Mutating a 66-residue minibinder against a Straboviridae dUTP diphosphatase

A phenylalanine on a late strand of the target offers its aromatic ring to the binder, at a site otherwise made largely of a short strand, the loop after it and the start of the chain. The target is dUTP diphosphatase from an unclassified Straboviridae virus, possibly just one domain of it. The structures here are modeled, not measured, so read every effect on binding as a prediction.

Target sequence: MPLPTYATASSAGLDLRACMDEEIHLAPGMTTMIKSGLKMDMRGEKKLLMGMIVPRSGLGVKHGIVLSNLTGIIDADYQGEIGISVWNRSNMTYVIKPQERICQMIFVEVVQPKFIEVKEFDDKSERGEGGFGHTGTN

Starting binder: REPLKDKDGKPVFYVELSGRYKSPTPKEIKKFAKDLRKVLSPDVQIIINVNGKNYDEDDFEDFEEE

Backbone model:
């Protein structure tokens, strides 16, 4: 099976292929789990990465082949095989062939902010003694 | 979470390929590594495991030289 590639120099996503031996006849409305044959550990990158799995535009638009979870989120510390749950939202059976490019993965930087618990905004400035007497919080 | 580290203590971006990828050519591995490098900081080591064998950046660079 070919290694994952970007289809063009400007492609947003790395194409992933159906890692399987036999074709799947996916009936209308049905879902199936397809293996990618990939495992990753992305924690080495200082910026927090995720793999965002999305449909291929042609497959989704023309054939109604999308993801059961709509968008797959692959966490940076997930060391298991990447699974692709495919949903046929069309009214026709679609035949998924071995090694067919069935989705794409986009590497995305994500942010985990530090939350600071407060009673209300601006409470330490002018309204600290008012309880909720100044305004409702946003 | 602590990242994986190579023998020199360098943080690692790791990819493991199942046996269904079989024996990709050095050129195919190098292209895949170049694509990954585009999204990674320069201080991150890329390790690609193929059928239990690890390939690192020294392996990839050697594939271009004659």
């Amino acid at each position: 099976m070919p290694l994952p590639t970007y289809a063009t120099a400007s492609s947003a996503g790395l194409d992933l292929r159906a890692c399987m031996d036999e074709e799947i006849h996916l009936a209308p409305g049905m879902t199936t789990m397809i293996k990618s044959g990939l495992k990753m550990d992305m924690r080495g990158e200082k910026k927090l990465l995720m793999g965002m799995i999305v449909p291929r535009s042609g497959l989704g638009v023309k054939h109604g082949i999308v993801l059961s979870n709509l968008t797959g989120i692959i966490d940076a510390d997930y060391q298991g095989e990447i699974g692709i749950s495919v949903w046929n939202r069309s009214n026709m059976t679609y035949v998924i062939k071995p090694q067919e490019r069935i989705c794409q993965m986009i590497f995305v930087e994500v942010v985990q902010p530090k939350f600071i618990e407060v009673k209300e905004f601006d409470d330490k400035s002018e309204r600290g003694e008012g309880g909720f007497g100044h305004t409702g919080t946003n | 979470r602590e990242p994986l580290k190579d023998k020199d203590g360098k943080p690692v971006f790791y990819v493991e390929l199942s046996g269904r990828y079989k024996s990709p050519t050095p050129k195919e591995i190098k292209k895949f590594a170049k694509d990954l490098r585009k999204v990674l900081s320069p201080d991150v080591q890329i390790i690609i495991n193929v059928n239990g064998k690890n390939y690192d950046e020294d392996d990839f660079e050697d594939f271009e030289e004659e």

That phenylalanine is the target's F107, and binder residues F13, L36 and V39 rest against it. The binder's first strand and the loop after it run alongside target residues G37 to G44, while its first helix lies over the target's L3, P4 and Y6. Each step mutates the best design so far, called the parent, and is compared with it.

Step 1. Consider L to K at position 4, a loop residue lying against the target's D41, with Y to N at position 14, a strand residue whose backbone bonds to that same D41. The pair is predicted to leave binding about the same, and the parent stays. K4 forms a salt bridge with D41 but brings its positive charge near the target's R43, so the effects may cancel. N14 keeps the backbone bond, which needs no particular side chain.

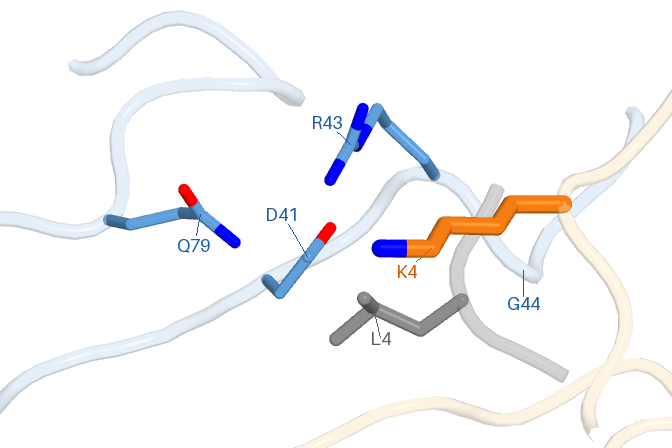
L to K at position 4 beside target D41, R43 and G44, with the old binder overlaid on the new pose, the old side chain gray, the new one orange and target residues blue. Throughout, dashed lines are the polar contacts of just the one model drawn; the text goes by what most predictions agree on, which may be fewer bonds.

Step 2. The mutations are E to D at position 16, where the strand forms a salt bridge with the target's K39, and Y to R at position 21, where a loop tyrosine nestles among target M1, P2, L3, G37 and L38. After these, the binder is predicted to hold on more loosely than the parent, which is kept. The shorter D16 loses the bridge. R21 pairs with the target's D21 but abandons the tyrosine's contacts, probably a poor trade for a largely nonpolar niche.

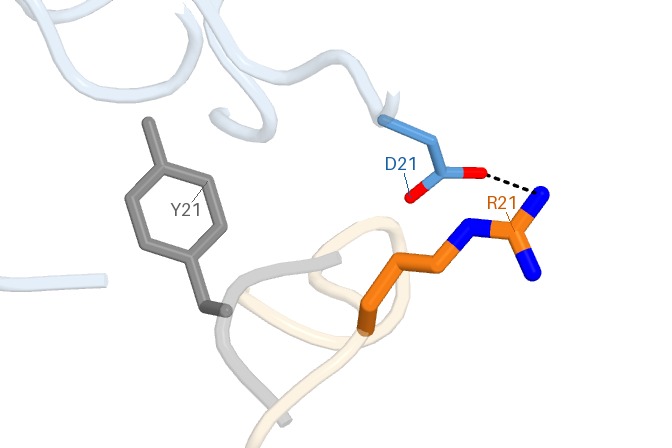
Y to R at position 21 with target D21, the old binder overlaid on the new pose.

Step 3. Here we have V to R at position 12, whose strand backbone bonds to the target's G44, and S to P at position 41, a loop residue hydrogen-bonded to the target's E45. Carrying both, the binder forms a far weaker predicted interaction, and neither is kept. R12 loses the G44 bond and only grazes target D41 and R43. P41 meets target K47 and L49 instead of E45, as proline has no hydroxyl or backbone NH to donate. Either loss could loosen this end of the interface.

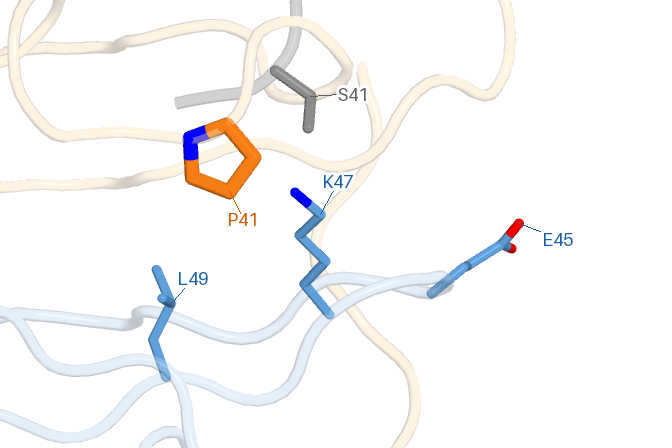
S to P at position 41 with target E45, K47 and L49.

Step 4. Next come E to K at position 2 and P to A at position 3, loop residues that meet the target's R43, the first through a backbone hydrogen bond. Our model estimates little change in binding, so the parent remains. Both contacts survive, even with a charge reversed, suggesting that the side chain at position 2 contributes little.

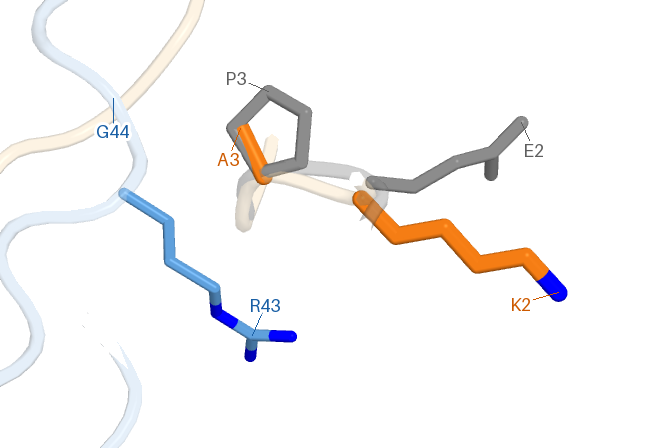
E to K at position 2 and P to A at position 3 near target R43 and G44.

Step 5. Take R to Q at position 20, a loop residue that forms a salt bridge with the target's D21, and L to Q at position 36, on the helix against the target's F107. Given these, the variant is expected to fall short of the parent in binding, and is dropped. Q20 replaces the bridge with a hydrogen bond, while Q36 hardly reaches F107. A polar amide is a plausible misfit beside that ring, though the two effects cannot be separated.

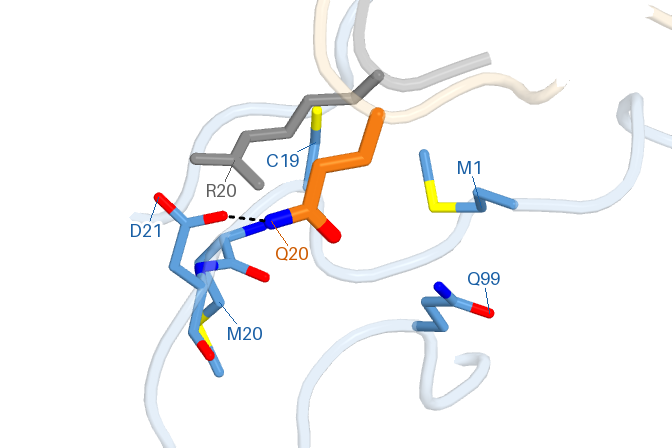
R to Q at position 20 with target M1, C19, M20 and D21.

Step 6. Consider R to G at position 1, which leans on the target's R43, with P to S at position 24, a loop residue touching the target's L3. The pair is predicted to improve binding, and this design becomes the parent. G1 scarcely contacts R43, perhaps relieving repulsion between two arginines. S24 still touches L3, binder I29 now joins it, and binder S23 bonds to the backbone of target M1. A more flexible loop may settle better here, but either mutation could be responsible.

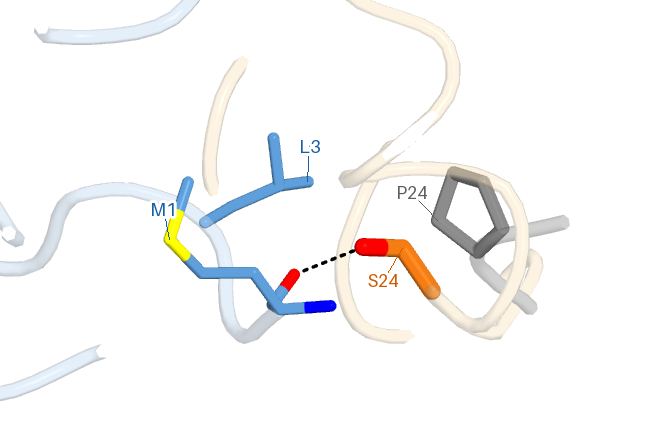
P to S at position 24 beside target M1 and L3.

Step 7. The mutations are V to G at position 15, on the strand against the target's M40, and F to M at position 32, on the helix over target L3 and P4. After these, the modeled binder grips more loosely than the parent, so both are discarded. M32 keeps its partners, but G15 has almost no contact. Binder V12 also loses its bond to target G44, and binder F13 leaves target F107. Glycine favors strands poorly and may unsettle this one.

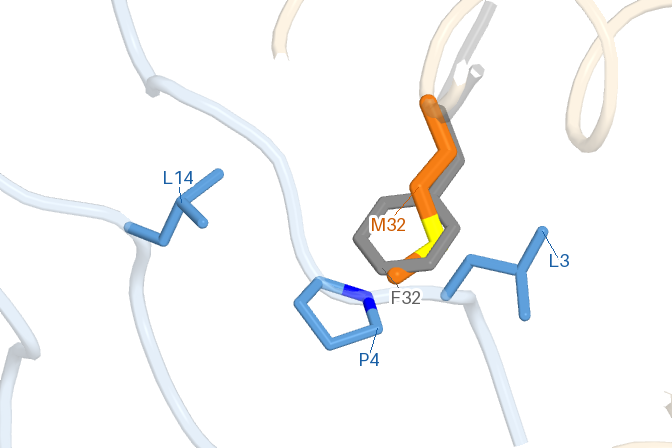
F to M at position 32 with target L3, P4 and L14.

Step 8. Now try V to L at position 12 and S to Q at position 18, which flank the strand pairing with backbone bonds to target G44 and G37, respectively. Carrying them, the binder makes a weaker predicted interaction, and the parent stands. Both bonds persist, and Q18 reaches target K39 and E81, but binder E16 loses its salt bridge to K39. The longer glutamine may crowd that lysine, or leucine may suit the strand less well than valine.

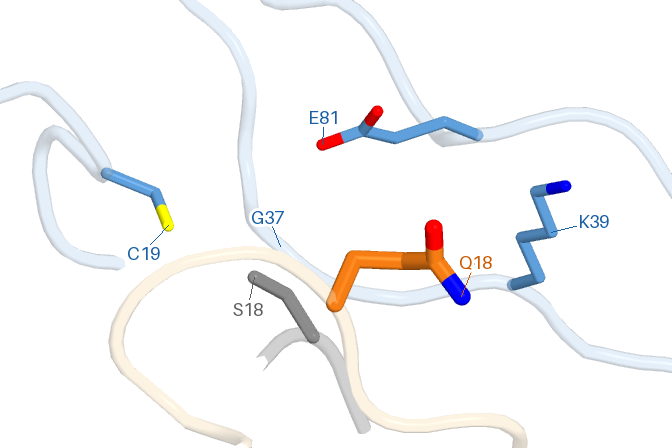
S to Q at position 18 with target G37, K39 and E81.

Step 9. This step pairs G to P at position 19, a loop residue with no lasting target contact, and E to D at position 28, a helix residue that just brushes the target's L3. Our model estimates essentially unchanged binding, and the parent is retained. The contacts are unchanged too, as one might expect at the fringe of an interface.

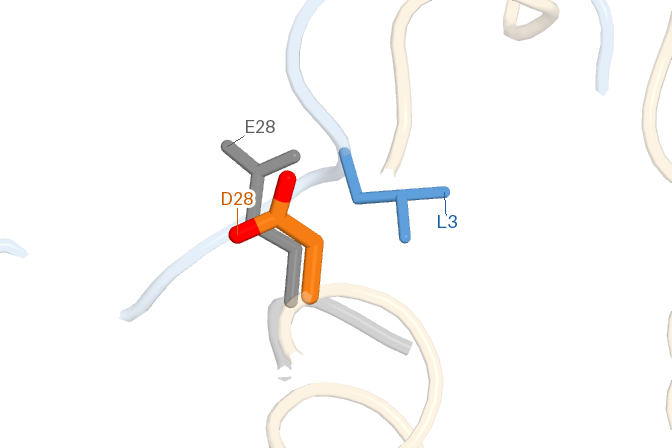
E to D at position 28 near target L3.

Step 10. Take R to A at position 20, which touches target C19, M20 and D21 and bonds to the backbone of target M1, with F to V at position 63, which has no steady target contact. Given these, the variant is expected to surpass the parent in binding, and replaces it. A20 keeps only the M1 bond, and binder L17 gains contact with target L38. The D21 salt bridge therefore looks dispensable, although the contacts do not explain the gain and V63 may contribute indirectly.

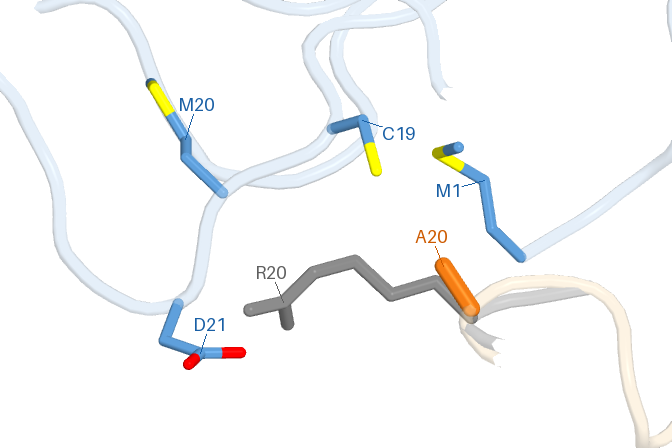
R to A at position 20 with target M1, C19, M20 and D21.

Step 11. Consider two helix mutations: I to L at position 29, against the target's L3, and V to P at position 39, which touches target F107 and bonds to target K47 through the backbone. They are predicted to leave binding much as it is, and are not adopted. Both new residues preserve these contacts, probably because each is nonpolar and similar in size to the one it replaces.

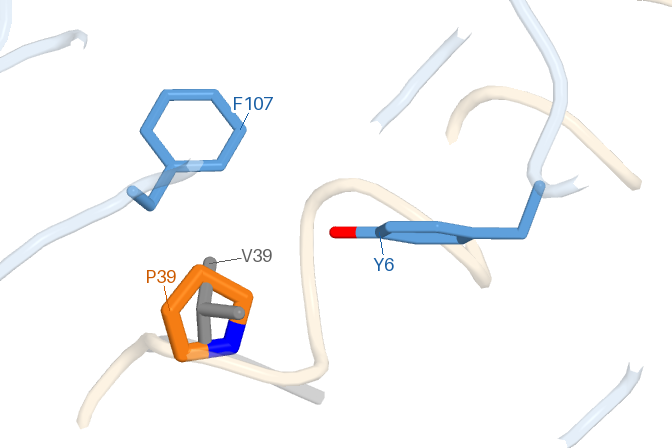
V to P at position 39 with target Y6 and F107.

Step 12. The mutations are F to I at position 13, on the strand against target M42 and F107, and A to F at position 20, whose backbone bonds to target M1. After these, the binder is predicted to hold less tightly, so the parent stays. I13 keeps M42 but loses F107, and neighboring V12 loses its bond to target G44. F20 lies against target M1, C19 and Q99 without the backbone bond. The new bulk apparently fails to repay these losses.

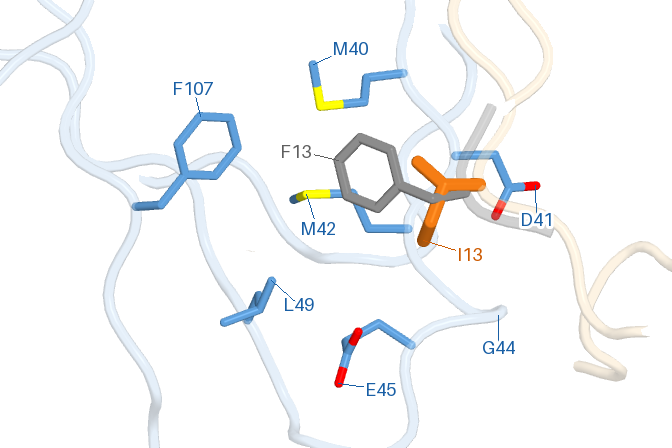
F to I at position 13 with target M42, G44, E45 and F107.

Step 13. Here V to I at position 12, the backbone partner of target G44, accompanies I to L at position 29, beside target L3. Carrying both, the binder forms a predicted interaction that roughly matches the parent's, and the parent is kept. Both contacts remain. Isoleucine, like valine, branches close to the backbone, which likely suits this strand position.

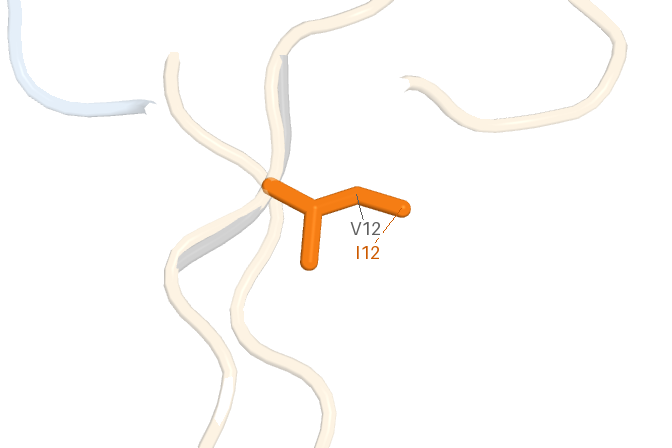
V to I at position 12, with no target residue close enough to draw.

Step 14. Next are P to Y at position 3 and P to S at position 11, loop prolines resting on target R43 and G44, respectively. Our model estimates diminished binding, and neither goes forward. Y3 spreads across target R43 to K46 and S11 still touches G44, but binder E2 loses its backbone bond to R43. Since alanine is tolerated at position 3 in step 4, tyrosine's bulk or lost rigidity at position 11 may be the cause.

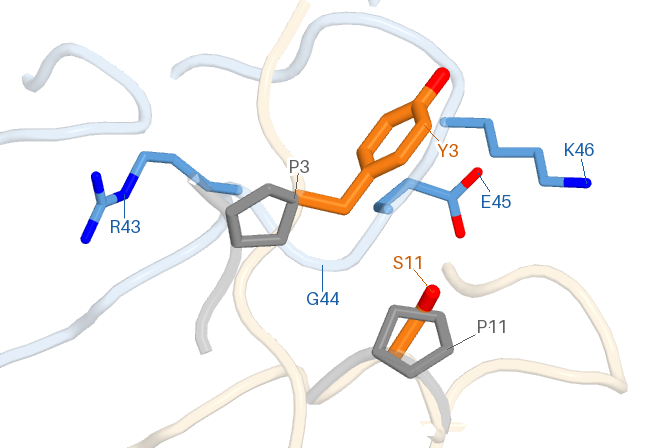
P to Y at position 3 and P to S at position 11 with target R43, G44, E45 and K46.

Step 15. Take S to G at position 18, which sits against and bonds to the target's G37, with F to W at position 32, over the target's P4. Given these, the variant is expected to fall far short of the parent in binding, and is set aside. G18 keeps only the backbone bond. W32 touches target L3 and P4 and bonds to the P4 backbone, while binder L17 and I29 lose L3. The larger ring may displace them, and glycine may slacken the loop.

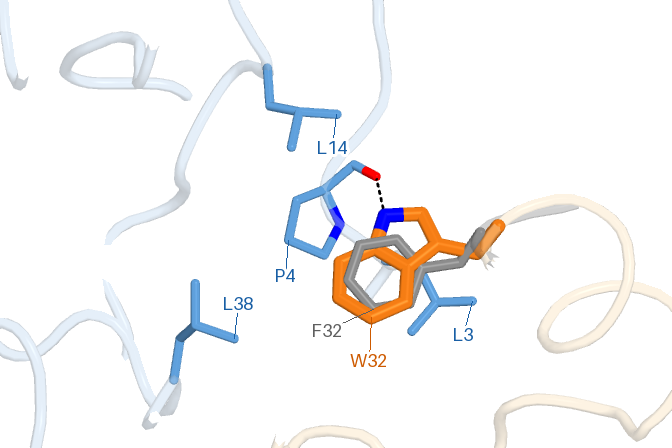
F to W at position 32 with target L3, P4, L14 and L38.

Step 16. Consider F to Y at position 13, against target M42 and F107, with V to L at position 44, a loop residue touching target G44. The pair is predicted to worsen binding greatly, and the parent stays. Y13 loses F107, L44 extends to target E45, and binder V12 loses its bond to G44. A hydroxyl may fit badly in this nonpolar spot, or the longer leucine may push the target's loop away.

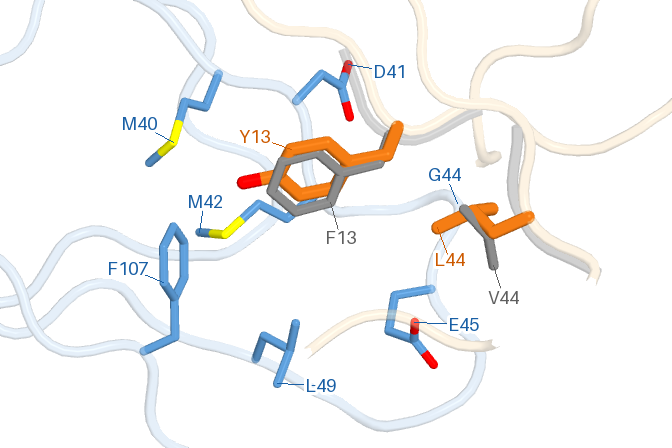
F to Y at position 13 and V to L at position 44 with target M42, G44, E45 and F107.

The best design comes from step 10 and is predicted to bind far better than the start, with a confidently modeled interface. It carries R to G at position 1, R to A at position 20, P to S at position 24 and F to V at position 63.

Final binder: GEPLKDKDGKPVFYVELSGAYKSSTPKEIKKFAKDLRKVLSPDVQIIINVNGKNYDEDDFEDVEEE

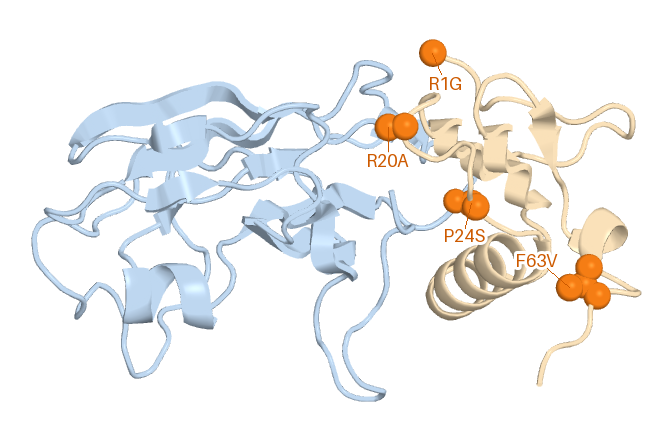
The final complex, with the target pale blue, the binder pale orange and side chains that differ from the start as orange spheres.

What does this target want? Because the mutations come in pairs, each preference is an inference. The predictions favor an intact run of backbone bonds from binder positions 12, 14, 16 and 18 to target G44, D41, K39 and G37. That run does best with valine or isoleucine at 12, valine at 15, a glutamate at 16 long enough to reach K39, and serine at 18.

On either side, they favor well-fitted nonpolar contacts: binder F13, L36 and a compact residue at 39 against target F107, and binder L17, Y21, F32 and isoleucine or leucine at 29 around target P2, L3 and P4. Binder S41 supplies hydrogen bonds to target E45, and small residues appear to suit positions 1, 20 and 24. The predictions argue against glycine at 15 or 18, polar groups beside F107, proline at 41, and added bulk or salt bridges that come at the cost of existing contacts.